# Designing a nanobody against a carboxypeptidase-like regulatory domain

The target is a carboxypeptidase-like regulatory domain-containing protein from Burkholderiales, possibly just one domain of it.

Target sequence: MHNYPMVLTFVGKTGNRNQYLSDVPVTITDVNGNTVLETRSDGPFMLVSLPNGHYTVSVSYKGQAEHRTVNISNAAHARQMFVWSM

The site spans several strands and their neighbouring loops, mixing hydrophobic and polar side chains. The binder is a 124-residue nanobody.

Starting design: QVQLQESGGGLVQAGGSLRLSCAASGRTISDYTMGWFRQAPGKEREFVAAIIIIGDETYDADSVKGRFAISRDNAKNTVYLQMNSLKPEDTAVYYCAAQPIIYVGLGSRSRYYWGQGTQVTVSS

The two are predicted to dock like this:
Amino acid sequence: MHNYPMVLTFVGKTGNRNQYLSDVPVTITDVNGNTVLETRSDGPFMLVSLPNGHYTVSVSYKGQAEHRTVNISNAAHARQMFVWSM
Amino acid sequence: QVQLQESGGGLVQAGGSLRLSCAASGRTISDYTMGWFRQAPGKEREFVAAIIIIGDETYDADSVKGRFAISRDNAKNTVYLQMNSLKPEDTAVYYCAAQPIIYVGLGSRSRYYWGQGTQVTVSS
């Protein structure tokens, strides 16, 4: 049994169109509040391999922050799309 | 470390087609999410297309959807961008990019590896 990486996707919405974003700060913290990743995405996708457990993914774009709790397990493929109105 | 070399760019009339290639060396592309980006003069580099290692899913920017298709050939260690129905606004330097899976833990790091770029010019 294997875990697939979590796929983070960063999208801006302008009317009916999606724009894939880059230069997105990303922080991932565990349940104890420890930072396990702090980086900036060079493009609209970031694939992260995490041990099983619960995490908070924190991202921002142009001053708008989004937070998402995620559960990483062998039974699920985590896909997290973050969408900002532009 | 992975090294990327783009080829296949050139001058083409509007409505025409080109296929870009990105030959990788040093590492196999099967360990990377591969993508194409482009940069026109005076503009920021923008996303064009990506192929994700999970199930070979592909993603295209809305501006190229239905016209461009990313693909890969793991045996040749090469990624392609098929560009059809080209428009003058597609004129740019096209860059291949490789993104590894980030393994969270002590010493984790985020990185993209970039090629040198290939010029595509679409005349009206």
């Amino acid at each position: 049994m294997h875990n697939y990486p979590m796929v983070l996707t960063f999208v801006g919405k302008t009317g009916n169109r999606n724009q894939y974003l880059s230069d997105v700060p990303v922080t991932i913290t565990d349940v104890n509040g420890n930072t396990v990743l702090e980086t900036r995405s060079d493009g609209p996708f970031m694939l992260v391999s995490l041990p099983n457990g619960h995490y908070t993914v924190s991202v921002s774009y142009k001053g708008q922050a989004e937070h998402r709790t995620v559960n990483i397990s062998n039974a699920a493929h985590a896909r997290q799309m973050f969408v900002w109105s532009m | 470390q992975v090294q990327l070399q783009e080829s296949g760019g050139g001058l083409v009339q509007a409505g025409g087609s080109l296929r870009l290639s990105c030959a990788a060396s040093g590492r196999t592309i099967s360990d990377y999410t591969m993508g194409w980006f482009r940069q026109a003069p005076g503009k920021e580099r923008e996303f064009v297309a990506a192929i994700i290692i999970i199930g070979d899913e592909t993603y295209d920017a809305d501006s190229v959807k239905g016209r461009f298709a990313i693909s890969r050939d793991n045996a040749k260690n090469t990624v392609y961008l098929q560009m059809n129905s080209l428009k003058p606004e597609d004129t740019a330097v096209y860059y291949c990019a490789a993104q590894p899976i980030i393994y969270v833990g002590l010493g984790s790091r985020s990185r993209y590896y970039w090629g040198q770029g290939t010029q595509v010019t679409v005349s009206s």

Numbering is sequential along each chain, not by an antibody scheme. All structures and binding changes here are computed predictions, not observations. Each design mutates the parent, the best binder so far, which stays in place until another beats it.

## 1. R111K

Problem: Arg111 in CDR3 has no steady target contact. Following R111K, how does binding compare with the parent's?

Solution: Predicted binding is comparable. Lysine keeps the positive charge and only grazes target Asp42, apparently adding little.

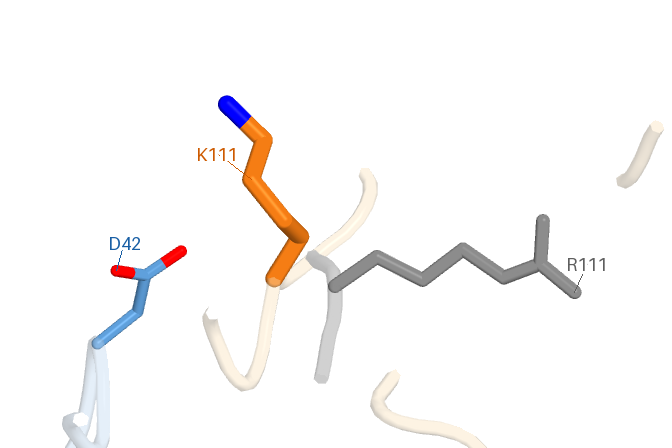
R111K near target Asp42, with the old side chain gray, the new one orange and target residues blue. Dashes in these pictures mark polar contacts in a single prediction; the text goes by what most predictions agree on, which may be fewer bonds.

## 2. I54F, Y59F, I102W

Problem: In CDR2, Ile54 touches target Tyr4 and Pro5, and Tyr59 touches Phe45. Ile102 in CDR3 packs against target Leu37 and Met46. Do I54F, Y59F and I102W compromise binding?

Solution: Yes, in the prediction. Both phenylalanines keep the old contacts, and the tryptophan adds target Thr39 and Val48, so lost contacts do not explain the drop.

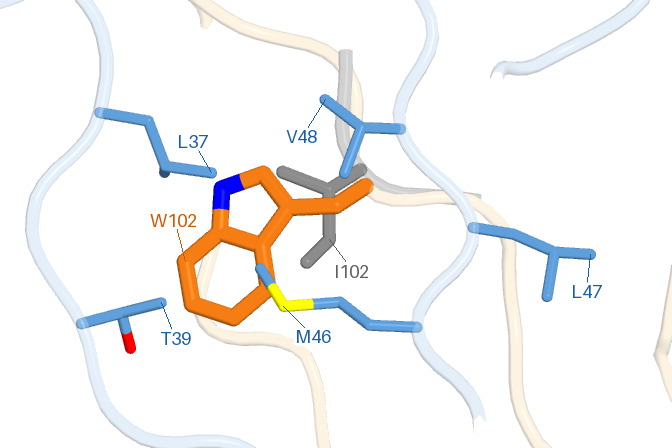
I102W beside target Leu37, Thr39, Met46 and Val48.

## 3. I101P, Y103R

Problem: In CDR3, Ile101 touches target Pro5, Leu47 and Ser49, and Tyr103 rests on Ser49. Does binding get worse or better with I101P and Y103R?

Solution: Neither, by prediction. Proline touches only Leu47, arginine brushes Ser49, and binder Ile102 loses target Leu37. The contacts leave this tolerance unexplained.

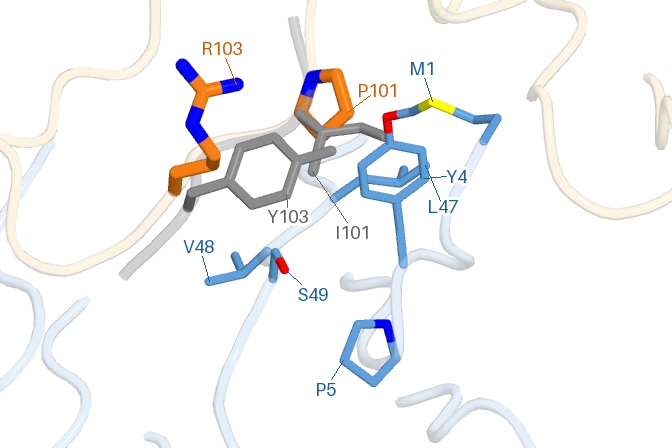
I101P and Y103R near target Pro5, Leu47 and Ser49.

## 4. I102W, V104L, Y112M

Problem: In CDR3, Ile102 touches target Leu37 and Met46, and Val104 touches Val36 and Leu50. Tyr112 covers target Asp42 and Gly43 and hydrogen-bonds to Phe45's backbone. Do I102W, V104L and Y112M improve binding?

Solution: No, modelled binding is worse. Tryptophan trades Met46 for Val48, leucine trades Val36 for Pro51, and methionine contacts only Asp42. Binder Tyr112's and Gln99's bonds to Phe45 both disappear, a plausible cost.

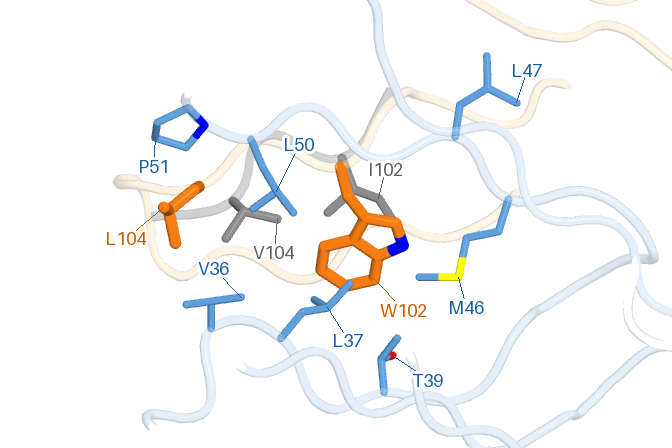
I102W and V104L among target Val36, Leu37, Met46, Leu50 and Pro51.

## 5. I53L, I101F, Y103N

Problem: Ile53 in CDR2 touches target Leu47, Ile101 touches Pro5, Leu47 and Ser49, and Tyr103 touches Ser49. How do I53L, I101F and Y103N compare with the parent?

Solution: Predicted binding is worse. Leucine and phenylalanine keep their partners, while asparagine hardly reaches Ser49. That loss may matter, but the mutations cannot be separated.

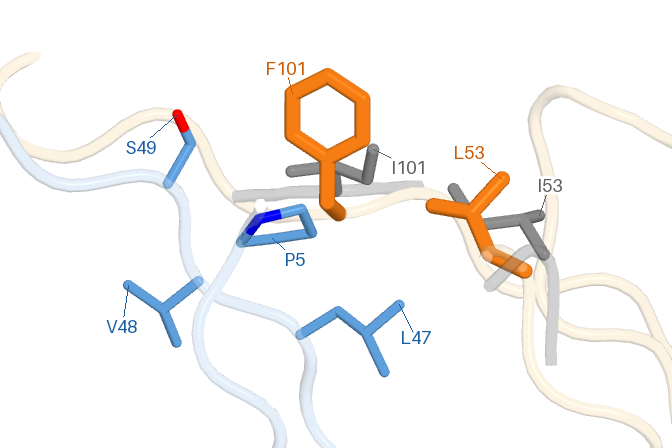
I101F and I53L near target Pro5, Leu47 and Ser49.

## 6. I101Q, R111K

Problem: Ile101 lies against target Pro5, Leu47 and Ser49, while Arg111 has no steady partner. Do I101Q and R111K compromise binding?

Solution: No, they are predicted to strengthen it, and this becomes the parent. Glutamine keeps Pro5 and Leu47 and hydrogen-bonds to Ser49, while lysine forms a salt bridge with target Asp42. Since R111K alone changes little, glutamine's polar tip probably drives the gain, though the pair may cooperate.

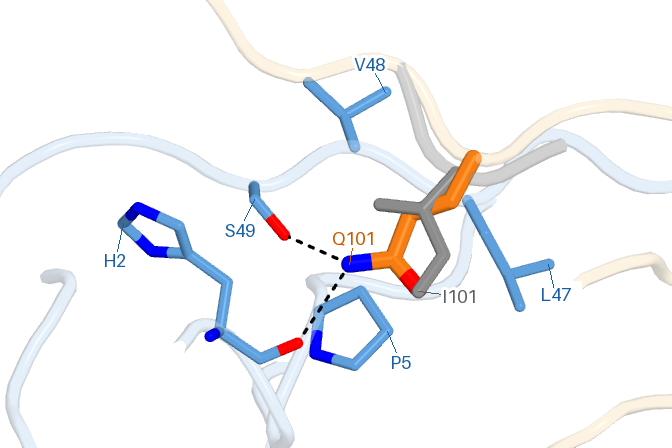
I101Q beside target Pro5, Leu47 and Ser49.

## 7. G55F

Problem: Gly55 in CDR2 makes no steady target contact. Does G55F make binding worse or better?

Solution: Better, by prediction, and this becomes the parent. The ring settles against target Pro5, Val7 and His77, probably burying surface that glycine cannot reach. Binder Ile54 gives up Val7 and His77, and Ile52 replaces Ile53 against target Leu47.

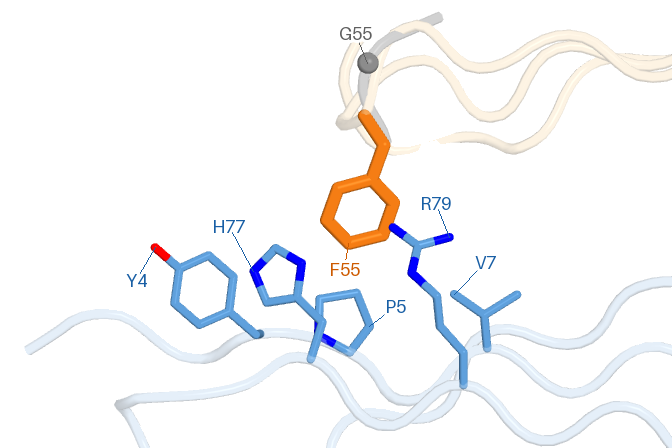
G55F against target Pro5, Val7 and His77.

## 8. I54V, V104A

Problem: Ile54 touches target Pro5, and Val104 touches Val36 and Leu50. Do I54V and V104A improve binding?

Solution: No, computed binding falls. Valine only skims target Pro5 and Leu47, while alanine keeps its partners and the backbone bond to Ser49. Smaller side chains may pack less snugly here.

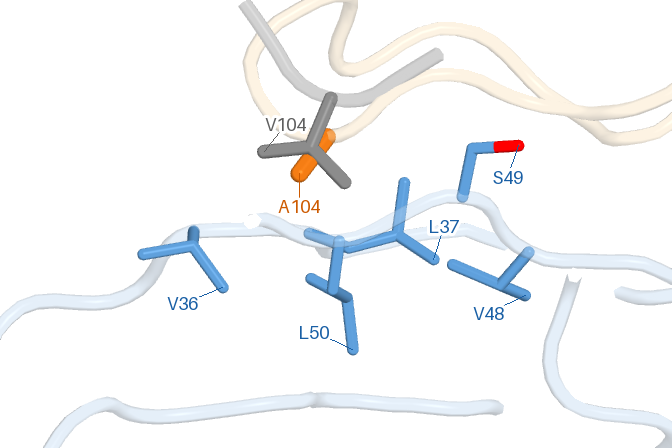
V104A near target Val36, Ser49 and Leu50.

## 9. Y112I

Problem: Tyr112 covers target Asp42 and Gly43 and hydrogen-bonds to the backbones of Gly43 and Phase45's neighbouring segment, including Phe45 itself. Following Y112I, how does binding compare?

Solution: Predicted binding is far worse. Isoleucine contacts only Asp42, and binder Ser110 loses target Thr39. Tyrosine's long ring and hydroxyl appear to anchor this target loop.

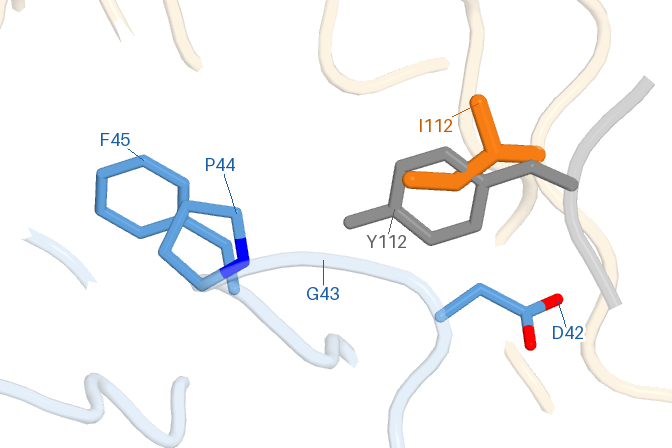
Y112I beside target Asp42, Gly43, Pro44 and Phe45.

## 10. I102F, Y103L

Problem: Ile102 packs against target Leu37, Met46 and Val48, and Tyr103 against Ser49. Do I102F and Y103L compromise binding?

Solution: Yes, severely in the prediction. Phenylalanine adds target Thr39, but binder Ser110 loses it, and leucine scarcely meets Ser49. Framework Phe37 also leaves target Pro44. Crowding at 102 or weaker contact at 103 could be responsible.

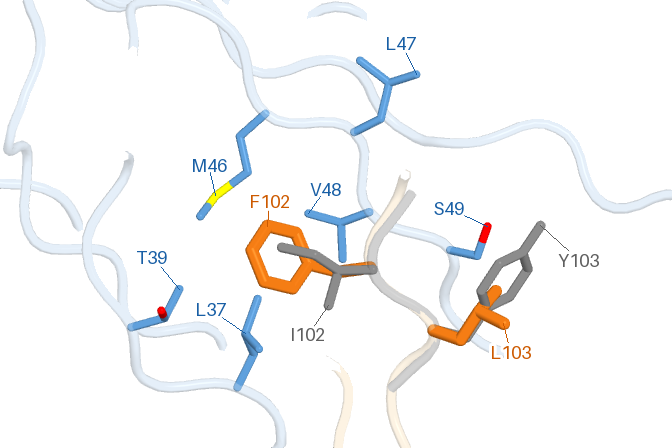
I102F and Y103L near target Leu37, Thr39, Met46, Val48 and Ser49.

## 11. Y103A

Problem: Tyr103 rests on target Ser49 alone. Is binding worse or better with Y103A?

Solution: Much worse, by prediction. Alanine hardly touches Ser49, and binder Ile102 loses target Val48. A long side chain may support CDR3, which would also fit arginine being tolerated alongside I101P.

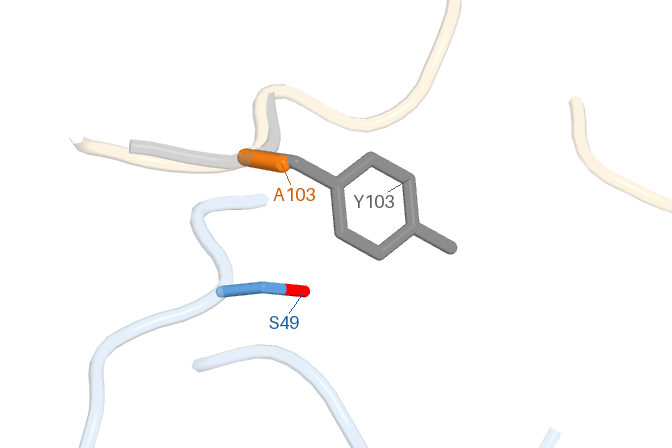
Y103A beside target Ser49.

## 12. F55A

Problem: Phe55 lies against target Pro5, Val7 and His77. Does F55A improve binding?

Solution: No, modelled binding drops sharply. Alanine merely brushes target His77 and Arg79, and several CDR3 polar contacts vanish. Like glycine, it seems too small to cover this patch.

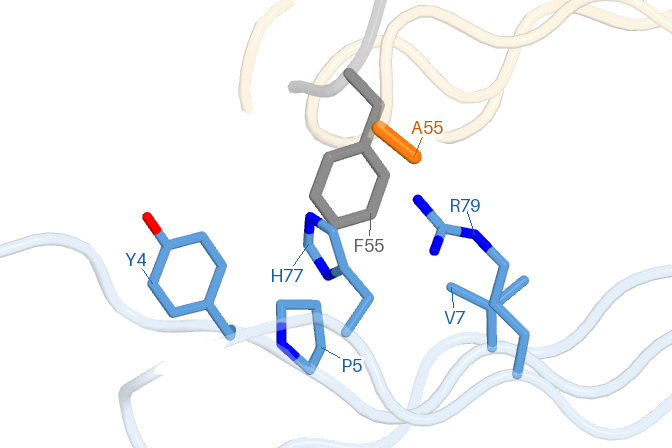
F55A near target Pro5, Val7, His77 and Arg79.

## 13. F55E

Problem: With Phe55 covering target Pro5, Val7 and His77, how does F55E compare with the parent?

Solution: Predicted binding is far worse. Glutamate gains a hydrogen bond to His77 and a salt bridge to target Arg79, but abandons Pro5 and Val7. Binder Gln101 also loses its bond to target Ser49. Charge pairing apparently cannot replace the ring's hydrophobic packing.

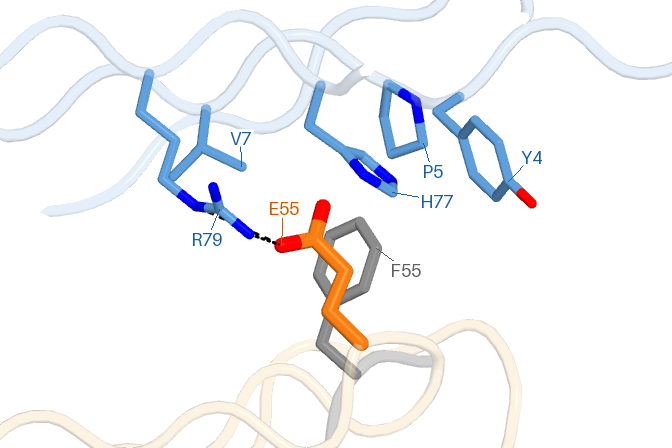
F55E near target Pro5, Val7, His77 and Arg79.

## 14. Y59H, Q99T, S110D

Problem: Tyr59 touches target Tyr20 and Phe45. In CDR3, Gln99 hydrogen-bonds to Phe45's backbone and Ser110 to target Thr39. Do Y59H, Q99T and S110D compromise binding?

Solution: No, computed binding strengthens, and this becomes the parent. Histidine keeps both partners and hydrogen-bonds to Tyr20, while threonine makes only glancing contacts. Aspartate touches target Ser41 and Met46 and bonds to Asp42's backbone. The new bonds may outweigh those lost, but no mutation can be credited alone.

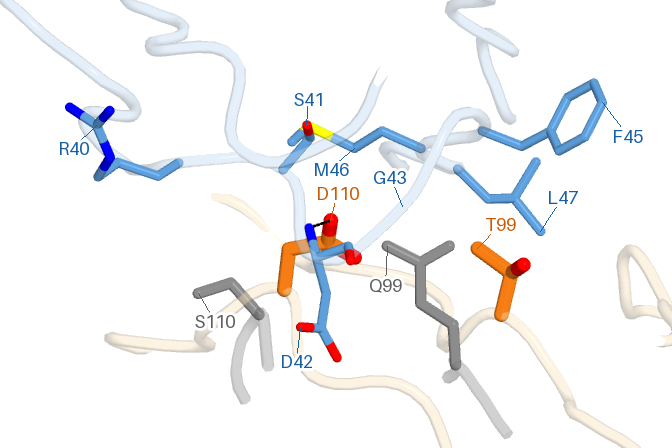
S110D and Q99T near target Ser41, Asp42, Phe45 and Met46.

## 15. T33E

Problem: Thr33 in CDR1 sits against target Phe45. Does T33E make binding worse or better?

Solution: Far worse, by prediction. Glutamate still touches Phe45, probably placing a charge in a hydrophobic spot. Binder Asp110 also loses target Ser41 and its bond to Asp42.

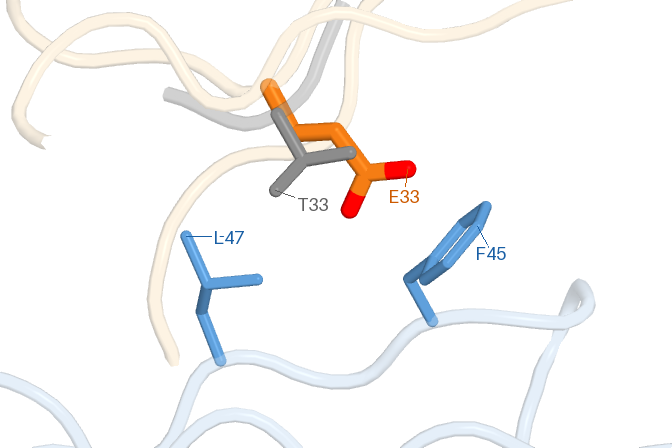
T33E beside target Phe45 and Leu47.

## 16. I54V, H59Y, S108G

Problem: Ile54 touches target Pro5, His59 touches Phe45 and bonds to Tyr20, and Ser108 in CDR3 grazes target Leu37. Do I54V, H59Y and S108G improve binding?

Solution: No, predicted binding is worse. Valine hardly reaches Pro5, tyrosine keeps only Phe45, and glycine still grazes Leu37. Binder Thr33 and Ile52 leave Phe45. Looser packing and the lost Tyr20 bond may both contribute.

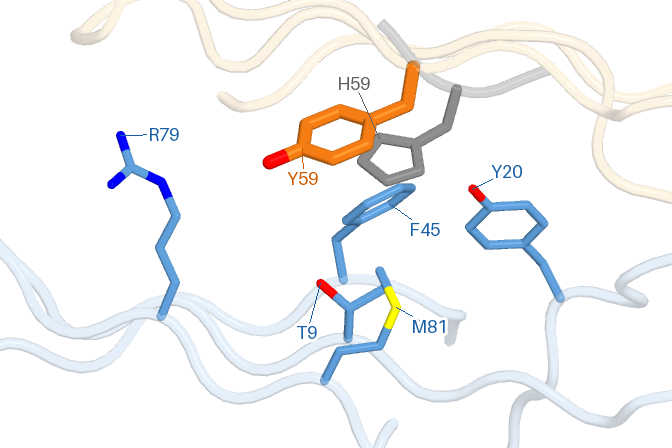
H59Y near target Tyr20 and Phe45.

## 17. H59Y, D110S, Y112F

Problem: His59 engages target Tyr20 and Phe45, and Asp110 engages Ser41, Asp42 and Met46. Tyr112 covers target Asp42 to Pro44 and bonds to Phe45's backbone. How do H59Y, D110S and Y112F compare with the parent?

Solution: Modelled binding is far worse. Tyrosine at 59 loses both partners, while serine retains aspartate's. Phenylalanine keeps the packing but has no hydroxyl for the Phe45 bond. Positions 59 and 112 are therefore the likelier causes.

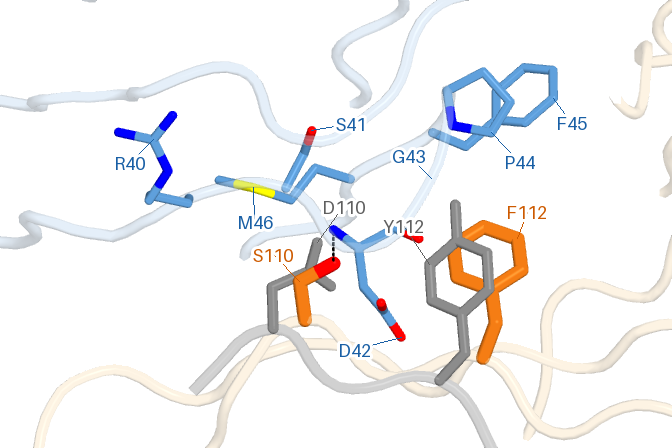
D110S and Y112F along target Ser41 to Met46.

## 18. I54L

Problem: Ile54 rests on target Pro5. Does I54L compromise binding?

Solution: Yes, in the prediction. Leucine still touches Pro5, but binder Ile52 loses target Phe45 and binder Phe55 loses Arg79. Isoleucine's particular shape may help position its CDR2 neighbours.

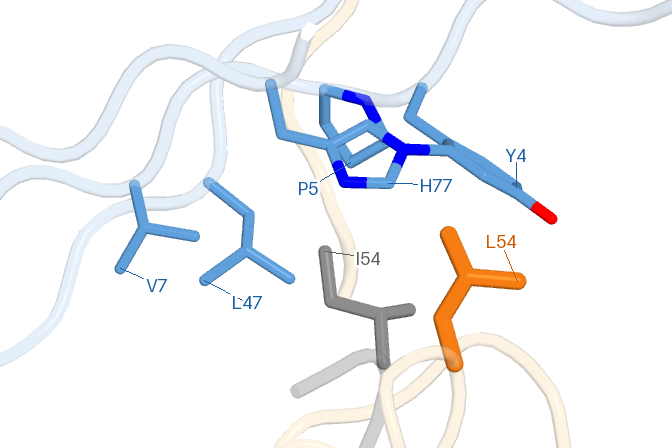
I54L near target Pro5, Val7 and Leu47.

## What the target wants

Design 14 is the best overall, carrying G55F, Y59H, Q99T, I101Q, S110D and R111K. It is predicted to bind far better than the start, with a confidently modelled interface.

Final design: QVQLQESGGGLVQAGGSLRLSCAASGRTISDYTMGWFRQAPGKEREFVAAIIIIFDETHDADSVKGRFAISRDNAKNTVYLQMNSLKPEDTAVYYCAATPQIYVGLGSRDKYYWGQGTQVTVSS

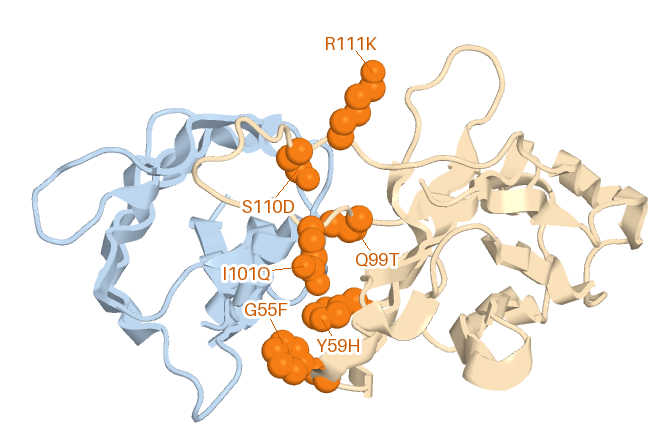
The final complex, with the target pale blue, the binder pale orange and changed side chains as orange spheres.

The predictions favor largely hydrophobic cover for target Phe45, supplied by binder Thr33, Phe47, Ala50, Ile52 and His59. They also favor Phe55 against target Val7, His77 and Arg79, with Ile54 beside it on Pro5.

In CDR3, Ile102 pairs its backbone with target Leu47 and Ser49, supported by a long side chain at 103 and valine at 104. The favored polar contacts are Gln101 to target Ser49 and Tyr112 to Phe45's backbone. His59 bonding to target Tyr20 and Asp110 to Asp42's backbone may help too, though neither is tested alone.

The predictions argue against glutamate at 33 or 55, alanine at 55 or 103, and replacing Ile54 or Tyr112. Aromatics at 102 also fare poorly, though only ever alongside other mutations.